A tryptophan follows two adjacent cysteines at the end of a helix, close to where the chain turns into a β-strand. This corner of a DNA-binding NtrC family response regulator from Hyphomicrobiales, possibly a single domain of the protein, is the site addressed here by a 120-residue nanobody. Every structure and every effect on binding described below is inferred by computation, and none has been observed.

Target sequence: MAPFRVLILEDDAILALDLATIVCCWTDADVTSCRSVAQARRALSGGFDFALLDVDVQDGKSYEFARSLKDRSLPFAFVSGSDADDAPDELRDAAFISKPYDQRAIERLVAANAGARRHP

Starting nanobody: QVQLQESGGGLVQAGGSLRLSCAASGSISNIITMGWYRQAPGKQRELVAAITSDGSTYYANSVKGRFTISRDNAANTVYLQMNSLKPEDTAVYYCNVVLRPDEFRFRGYWGQGTQVTVSS

Here is the predicted structure of the unmutated complex.
Amino acid sequence: MAPFRVLILEDDAILALDLATIVCCWTDADVTSCRSVAQARRALSGGFDFALLDVDVQDGKSYEFARSLKDRSLPFAFVSGSDADDAPDELRDAAFISKPYDQRAIERLVAANAGARRHP
Amino acid sequence: QVQLQESGGGLVQAGGSLRLSCAASGSISNIITMGWYRQAPGKQRELVAAITSDGSTYYANSVKGRFTISRDNAANTVYLQMNSLKPEDTAVYYCNVVLRPDEFRFRGYWGQGTQVTVSS
């Protein structure tokens, strides 16, 4: 079975490692960690099944990038200290987890989006 | 790309011991974490023990003092020594490995599982 491919946009290296580990400890996974919106845009050509996005990263807000994921029908969720109500209207239906996050909340998102890849 | 092979499971009387092994083969890169999870029928999978590349270990409270995780870096193999086994330890035990091939990528792999049954 092909691995679950996840893009993580998070400029805090410790949090990126924590998120990647949660994903990898749920199912067979291939995680790409990006620290900037520019890096994330370049990585998109690699193909992904899901994305976890901080709103505020070193080169700005991720909302425009998230719109491009939505246009591609690529599922994603925000993991951020920002207020969910600050998101543009067209992104309000995206899943949002507030920092500091509960590991189980991340696990539930992974399970919901990994589908049949879930390890029994 | 990476295959995990668990071995060492079986049937044992309460108070007995088993040693599980999990060998990683294939396109092995920088392994950052190796670990053991278990899942009993009708229950969620739970982390039992993990060991990082620097030798740091984690144990679930239910197994502390009874189980010991260790690794052989040259063989890319992780072991779980299980002593003083209880019927509550009955489960399928799964090996998990997290690799970090470079600064930006993580890969998670799972074994097929090995049954441990502890009779009273």

Residues are numbered sequentially along each chain, without an antibody numbering scheme. In the starting model, the nanobody's CDR3 lies along the target strand, with backbone hydrogen bonds from F104, F106 and G108 to target S33, V31 and A29, respectively. Nanobody residues Y37, R45, N96, V98 and W110 gather around the target's C24, C25 and W26. Each mutant is compared with the parent, the best design up to that point.

The double substitution E103P/F104H, in CDR3, is predicted to be harmful. The parent's E103 forms a salt bridge with target R35, whereas proline makes no steady contact. H104 keeps the backbone pairing with target S33 and adds a hydrogen bond to that residue's backbone. The lost charge pair or the stiffness of proline may outweigh this gain, though the two substitutions cannot be judged separately.

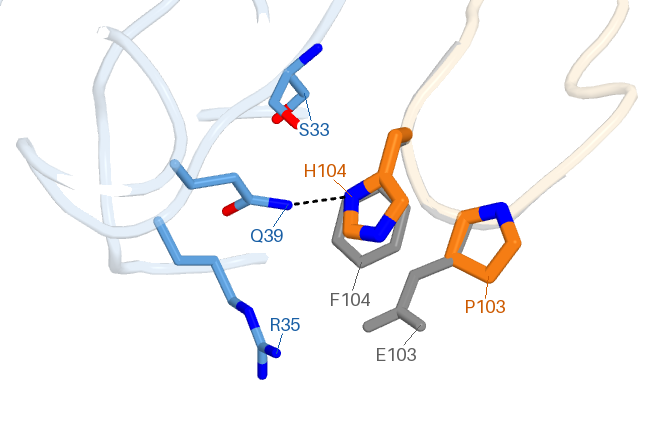
E103P/F104H near target S33, R35 and Q39, with old side chains in gray, new ones in orange and target residues in blue. Dashes in these pictures mark polar contacts in a single prediction; the discussion ignores those that don't recur across predictions.

R100H/R107K/Y109D, also in CDR3, is predicted to be very harmful. In the parent, R100 grazes target L17, R107 lies against D30 and forms a salt bridge with it, and Y109 brushes D28. The mutant cannot be placed on the target with confidence. An aspartate at 109 could be repelled by D28, but that is only one candidate among three changes.

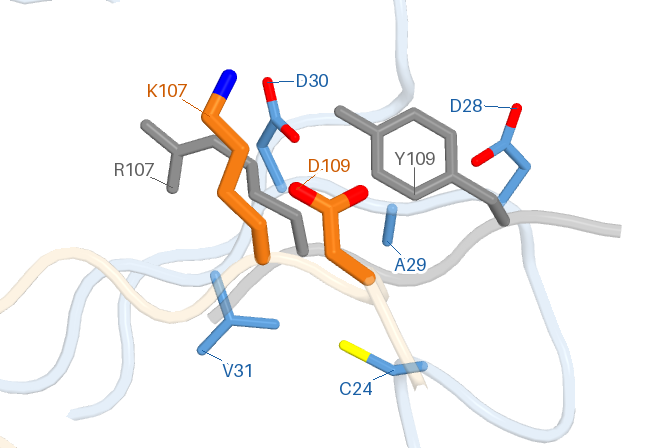
R107K and Y109D beside target D28, A29 and D30.

For I32F/G108F, the prediction is again severe harm, and no reliable complex emerges. The parent's I32, in CDR1, only skims target L17, while G108 pairs its backbone with A29. Glycine fits where the backbone comes too close to a partner to admit a side chain, so a phenyl ring at 108 may collide with the neighboring target helix. A contribution from F32 cannot be excluded.

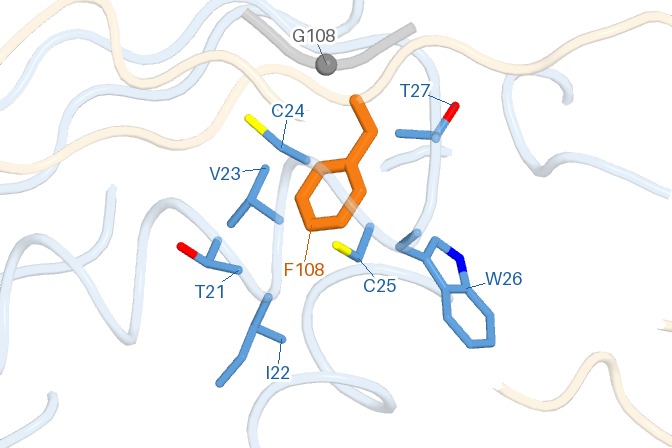
G108F laid onto the parent's pose, with target residues T21 to W26 and T27.

R107K alone is predicted to be harmless, leaving the design about level with the parent, and is not carried forward. Lysine still rests against target D30 but no longer makes the salt bridge. That charge pair therefore seems dispensable, and the earlier triple mutant probably suffered from R100H, Y109D or the combination.

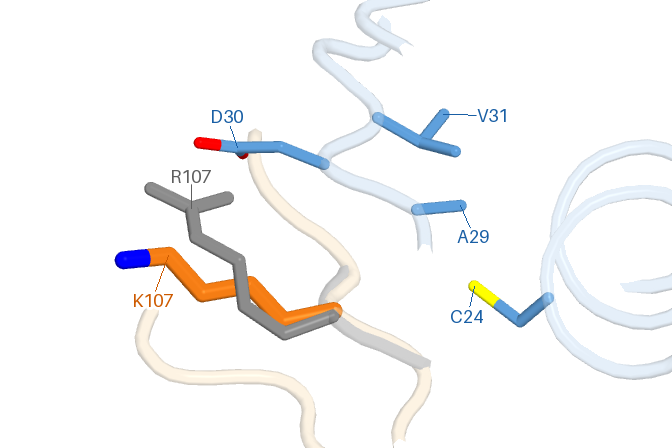
R107K next to target D30, with C24, A29 and V31.

F106K/R107K is predicted to be strongly harmful. The ring of the parent's F106 sits on target L17, A20 and V31, a nonpolar patch shared by helix and strand, and the mutant has no dependable binding geometry. Because R107K is tolerated alone, suspicion falls on F106K. Lysine would bring a charge to a surface that offers it no partner, while removing the broad aromatic face that covers it.

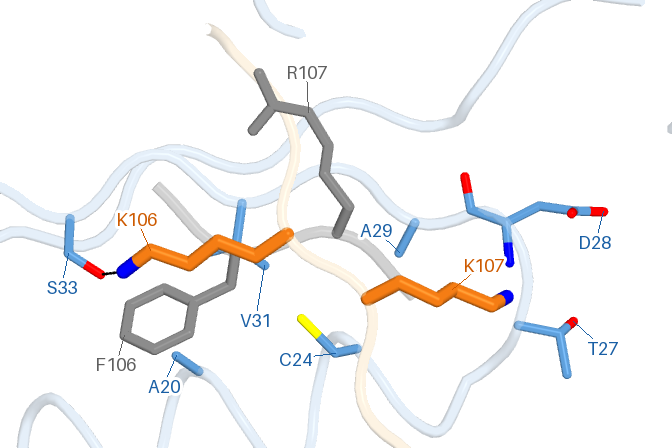
F106K/R107K among target residues including A20, C24 and V31.

Pairing R107F with G108N is also predicted to do great harm. The parent contacts target D30 and A29 through these positions, but the mutant's placement is too uncertain to say what replaces those contacts. Asparagine is far smaller than phenylalanine, yet it too could crowd the space that glycine leaves empty. The ring at 107 remains another possible cause.

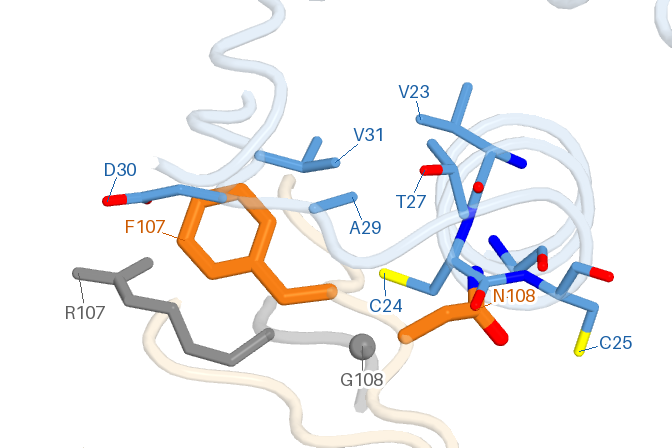
R107F/G108N superimposed on the parent's pose, near target C24, C25, A29 and D30.

R100F/F104I/F106M is predicted to be very harmful, and it yields no trustworthy model of the complex. It alters the light touch of R100 on target L17 and two residues that pair with the strand, at S33 and V31. Methionine keeps position 106 nonpolar but is narrower and more flexible than phenylalanine. Hydrophobicity alone may not suffice there, although the other two substitutions cloud that reading.

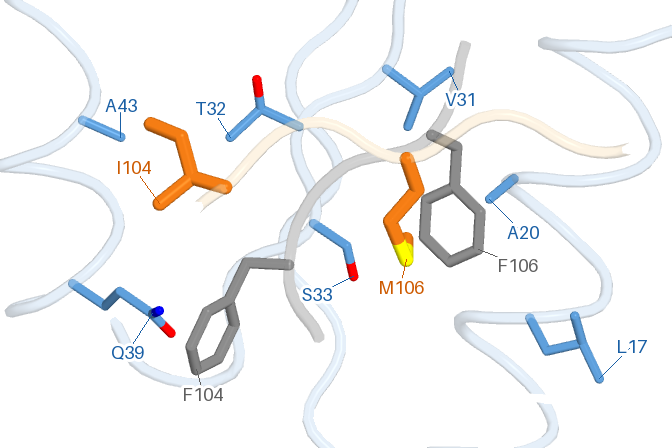
F104I and F106M against target L17, A20, V31, S33 and Q39.

The conservative substitution E103D is predicted to be harmful. Aspartate keeps the negative charge but loses the salt bridge with target R35 and finds no other stable contact. Being one methylene shorter, it presumably falls short of the arginine. Elsewhere, nanobody R45 gains a hydrogen bond to the backbone of target H119, which does not make up the difference.

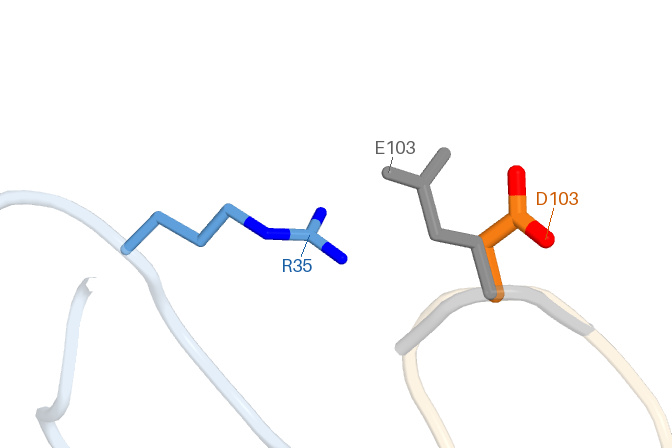
E103D and target R35.

With F106N/Y109F, the predicted effect is highly harmful, and the nanobody's position becomes uncertain. Y109F only removes a hydroxyl from a residue at the fringe of target D28. F106N replaces the ring on L17, A20 and V31 with a small polar amide, a poor match for three aliphatic side chains. It is the likelier cause, although it is not tested alone.

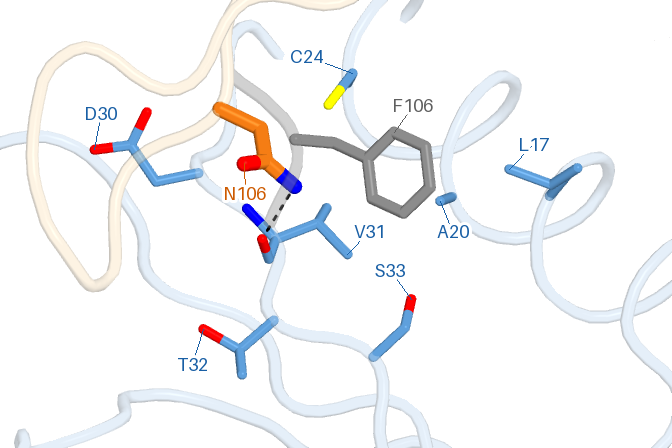
F106N facing target L17, A20 and V31.

N96Y/G108I is likewise predicted to be very harmful, with no credible arrangement of the two proteins. The parent's N96, at the base of CDR3, hydrogen-bonds to the backbone of target C24 and lies against C25. Tyrosine is unlikely to reproduce that short polar contact, and a branched isoleucine at 108 adds bulk near the same helix end. Either could prevent a close approach.

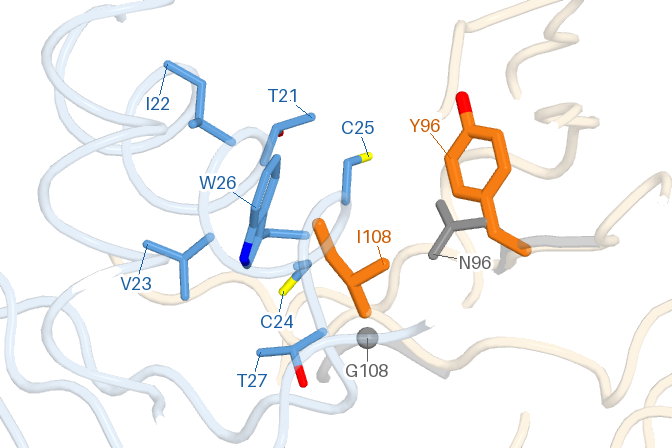
N96Y/G108I placed on the parent's pose, beside target T21, C24, C25 and W26.

E103I on its own is predicted to be severely harmful. Isoleucine cannot form the salt bridge with target R35, and no confident complex is obtained. The missing bridge is an incomplete explanation, since the aspartate and proline mutants lose it too and still dock. A nonpolar, β-branched residue may also disturb the shape of the loop.

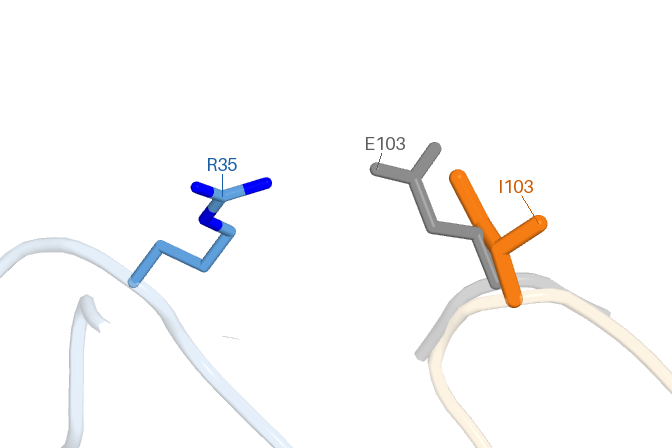
E103I opposite target R35.

T33L, in CDR1, is predicted to be helpful, and this mutant becomes the parent. Threonine has no persistent contact with the target, whereas leucine just reaches T21 and C25 on the helix. A longer nonpolar side chain plausibly covers a little more of that face while leaving the strand pairing alone. The contacts are light and may not account for the whole gain.

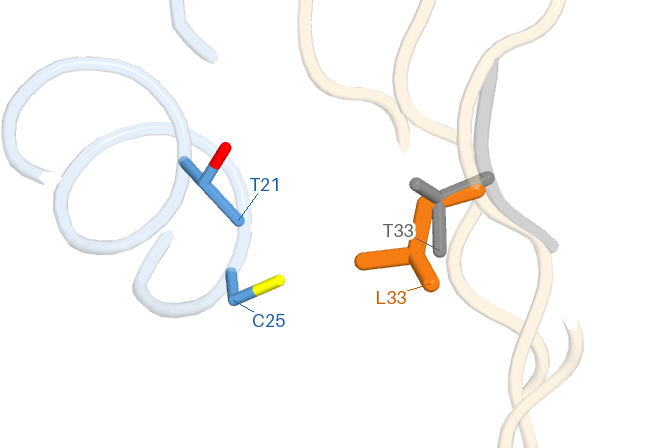
T33L near target T21 and C25.

On this new parent, E103Q/F106S is predicted to be very harmful. Glutamine has the length of glutamate without the charge that attracts target R35, and serine is too small and polar to cover L17, A20 and V31. The mutant's pose is unreliable, and either change could be responsible.

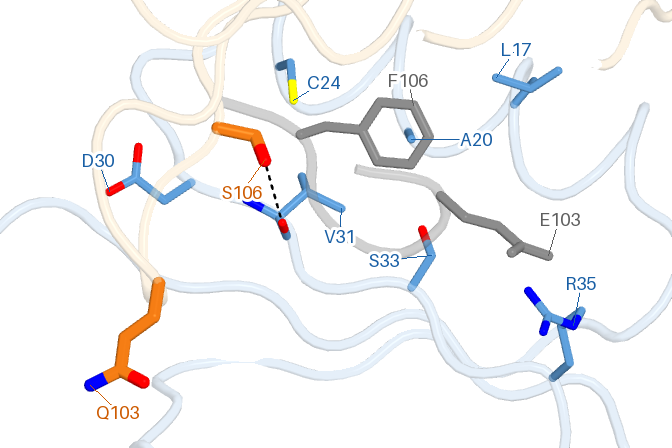
E103Q/F106S with target R35, L17, A20 and V31.

Serious harm is also predicted for E103T/G108A/Y109I, which settles into no convincing pose. The parent uses these positions for the bridge to target R35, the backbone bond to A29 and a glancing contact with D28. Even a methyl group might be too much at 108, but the change at the already sensitive position 103 prevents that conclusion.

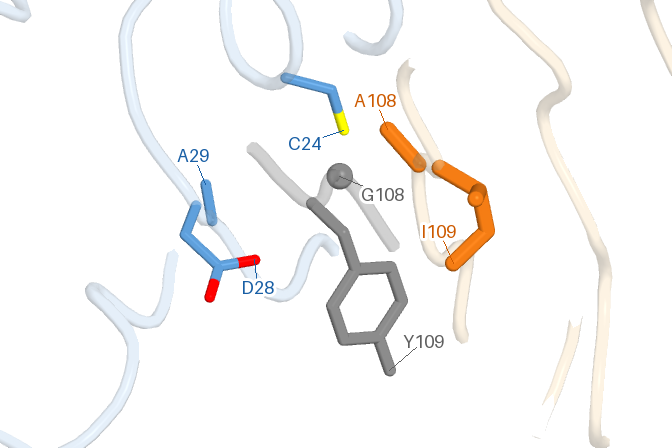
G108A and Y109I alongside target C24, D28 and A29.

I32L/F104D is predicted to be helpful, and both substitutions are carried forward. In this parent, F104 leans on target Q39. Aspartate replaces that packing with a hydrogen bond to Q39 and keeps the backbone pairing with S33, so a carboxylate appears to suit this polar part of the site. In CDR1, L32 retains the faint contact with target L17 and extends it to T21. The credit belongs to the pair.

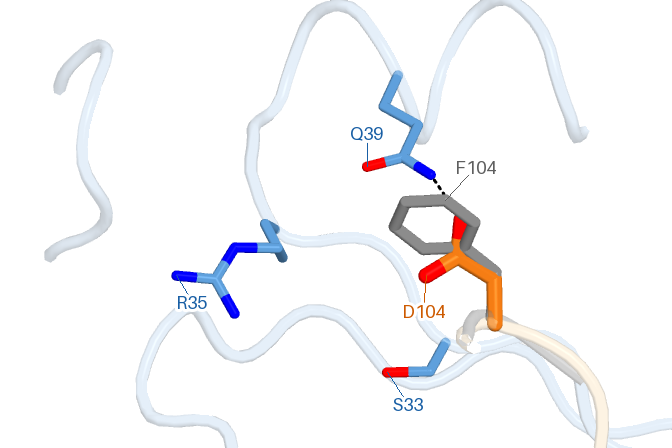
F104D with target S33, R35 and Q39.

S29F/D104T is predicted to be markedly harmful. Neither serine nor phenylalanine at CDR1 position 29 makes a lasting contact with the target. T104 preserves the backbone bond to target S33 but loses the hydrogen bond to Q39. This supports a role for the aspartate side chain, although F29 could also act indirectly on its own loop.

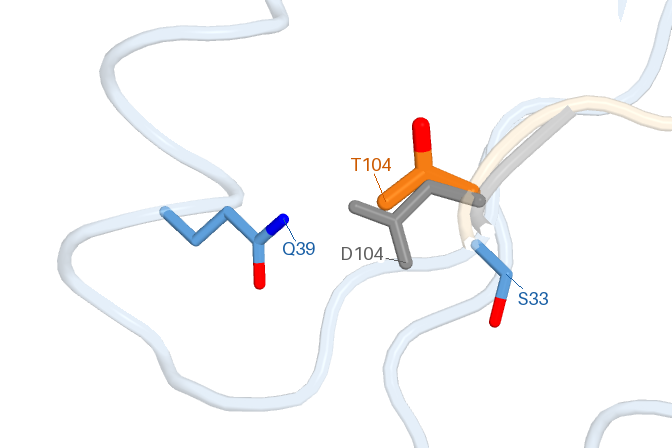
D104T beside target S33 and Q39.

The single substitution Y109L is predicted to be harmless, with no clear gain, and the parent is retained. Leucine brushes target D28 much as tyrosine does. Position 109 thus appears to need neither the aromatic ring nor its hydroxyl.

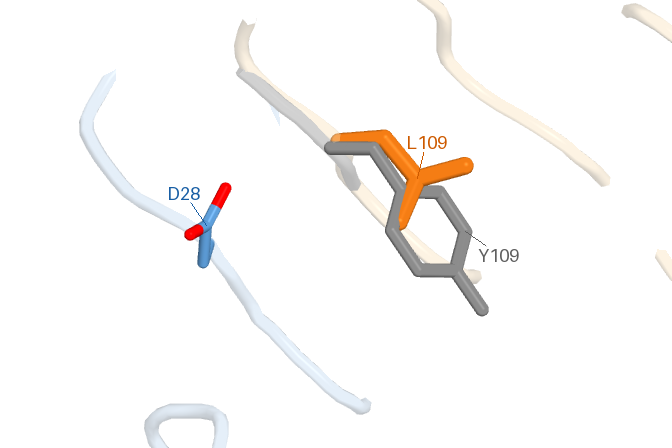
Y109L next to target D28.

L33E/G108N is predicted to be very harmful, and the modelled complex is again unreliable. Glutamate puts a charge where leucine lightly meets target T21 and C25, while asparagine adds a side chain where the nanobody backbone pairs with A29. Both are plausible liabilities. Every mutant that replaces G108 fares badly, though each carries another substitution too.

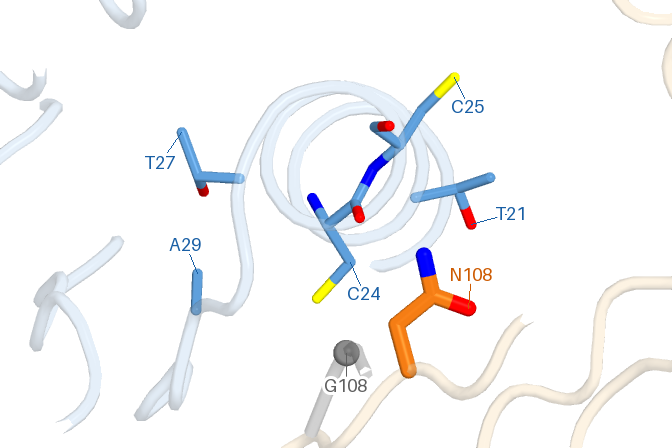
G108N near target T21, C24, C25 and A29.

D102S/R107L/Y109L, all in CDR3, is predicted to be helpful and is adopted. L107 gives up the salt bridge with target D30 and packs against that residue instead, consistent with the tolerance of lysine there. Nanobody R105 loses its hydrogen bond and packing with target T32, and in the resulting model it forms a salt bridge with D30. L109 still skims D28, and position 102 has no steady contact before or after. Since Y109L alone is neutral, the gain probably comes from D102S, R107L or the combination.

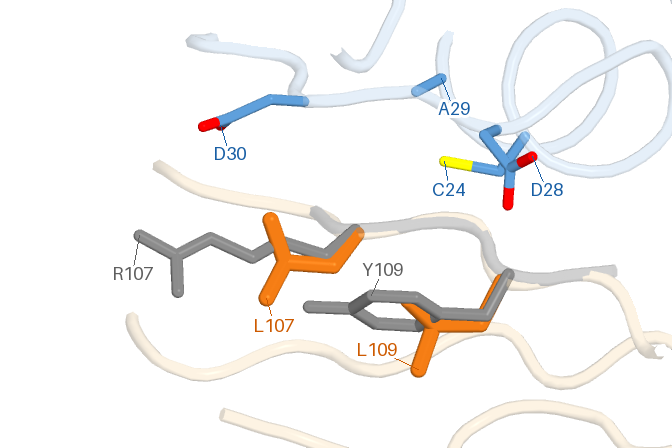
R107L and Y109L along target C24, D28, A29 and D30.

This mutant is the best design overall, carrying I32L/T33L/D102S/F104D/R107L/Y109L. It is predicted to be far better than the starting nanobody, and its interface is modelled with confidence.

Final nanobody: QVQLQESGGGLVQAGGSLRLSCAASGSISNILLMGWYRQAPGKQRELVAAITSDGSTYYANSVKGRFTISRDNAANTVYLQMNSLKPEDTAVYYCNVVLRPSEDRFLGLWGQGTQVTVSS

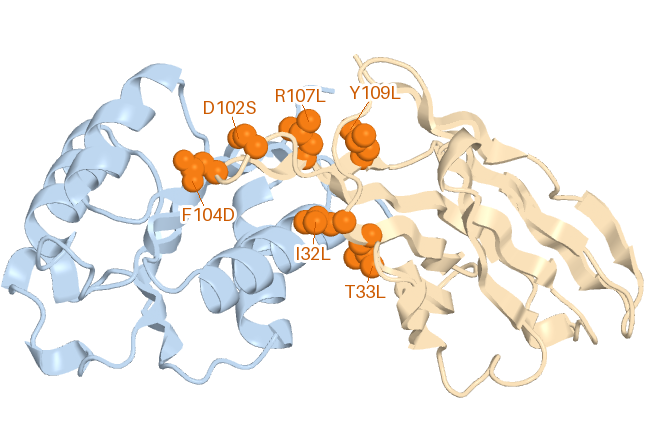
The whole final complex, with the target in pale blue, the nanobody in pale orange and the side chains that differ from the start as orange spheres.

The predictions favor a binder that pairs its backbone with target S33, V31 and A29, here through positions 104, 106 and 108. They favor phenylalanine at 106 to cover L17, A20 and V31, glycine at 108, and aspartate at 104 to hydrogen-bond with Q39. At the helix end, nanobody N96 and W110 hydrogen-bond to the backbone of C24, V98 packs against that cysteine, and R45 and W110 engage W26. These contacts persist from start to finish, though they are little tested. Leucine is favored at 33, near target T21 and C25, and fits at 32, 107 and 109, with nanobody R105 available to pair with target D30.

The predictions also favor keeping E103, since every mutant that replaces it loses ground, even though its bridge to target R35 is not among the final model's steady contacts. The changes to avoid are any replacement of E103, a small, polar or charged residue at 106, and any side chain at 108, with the caution that the last two rest on mutants with several substitutions.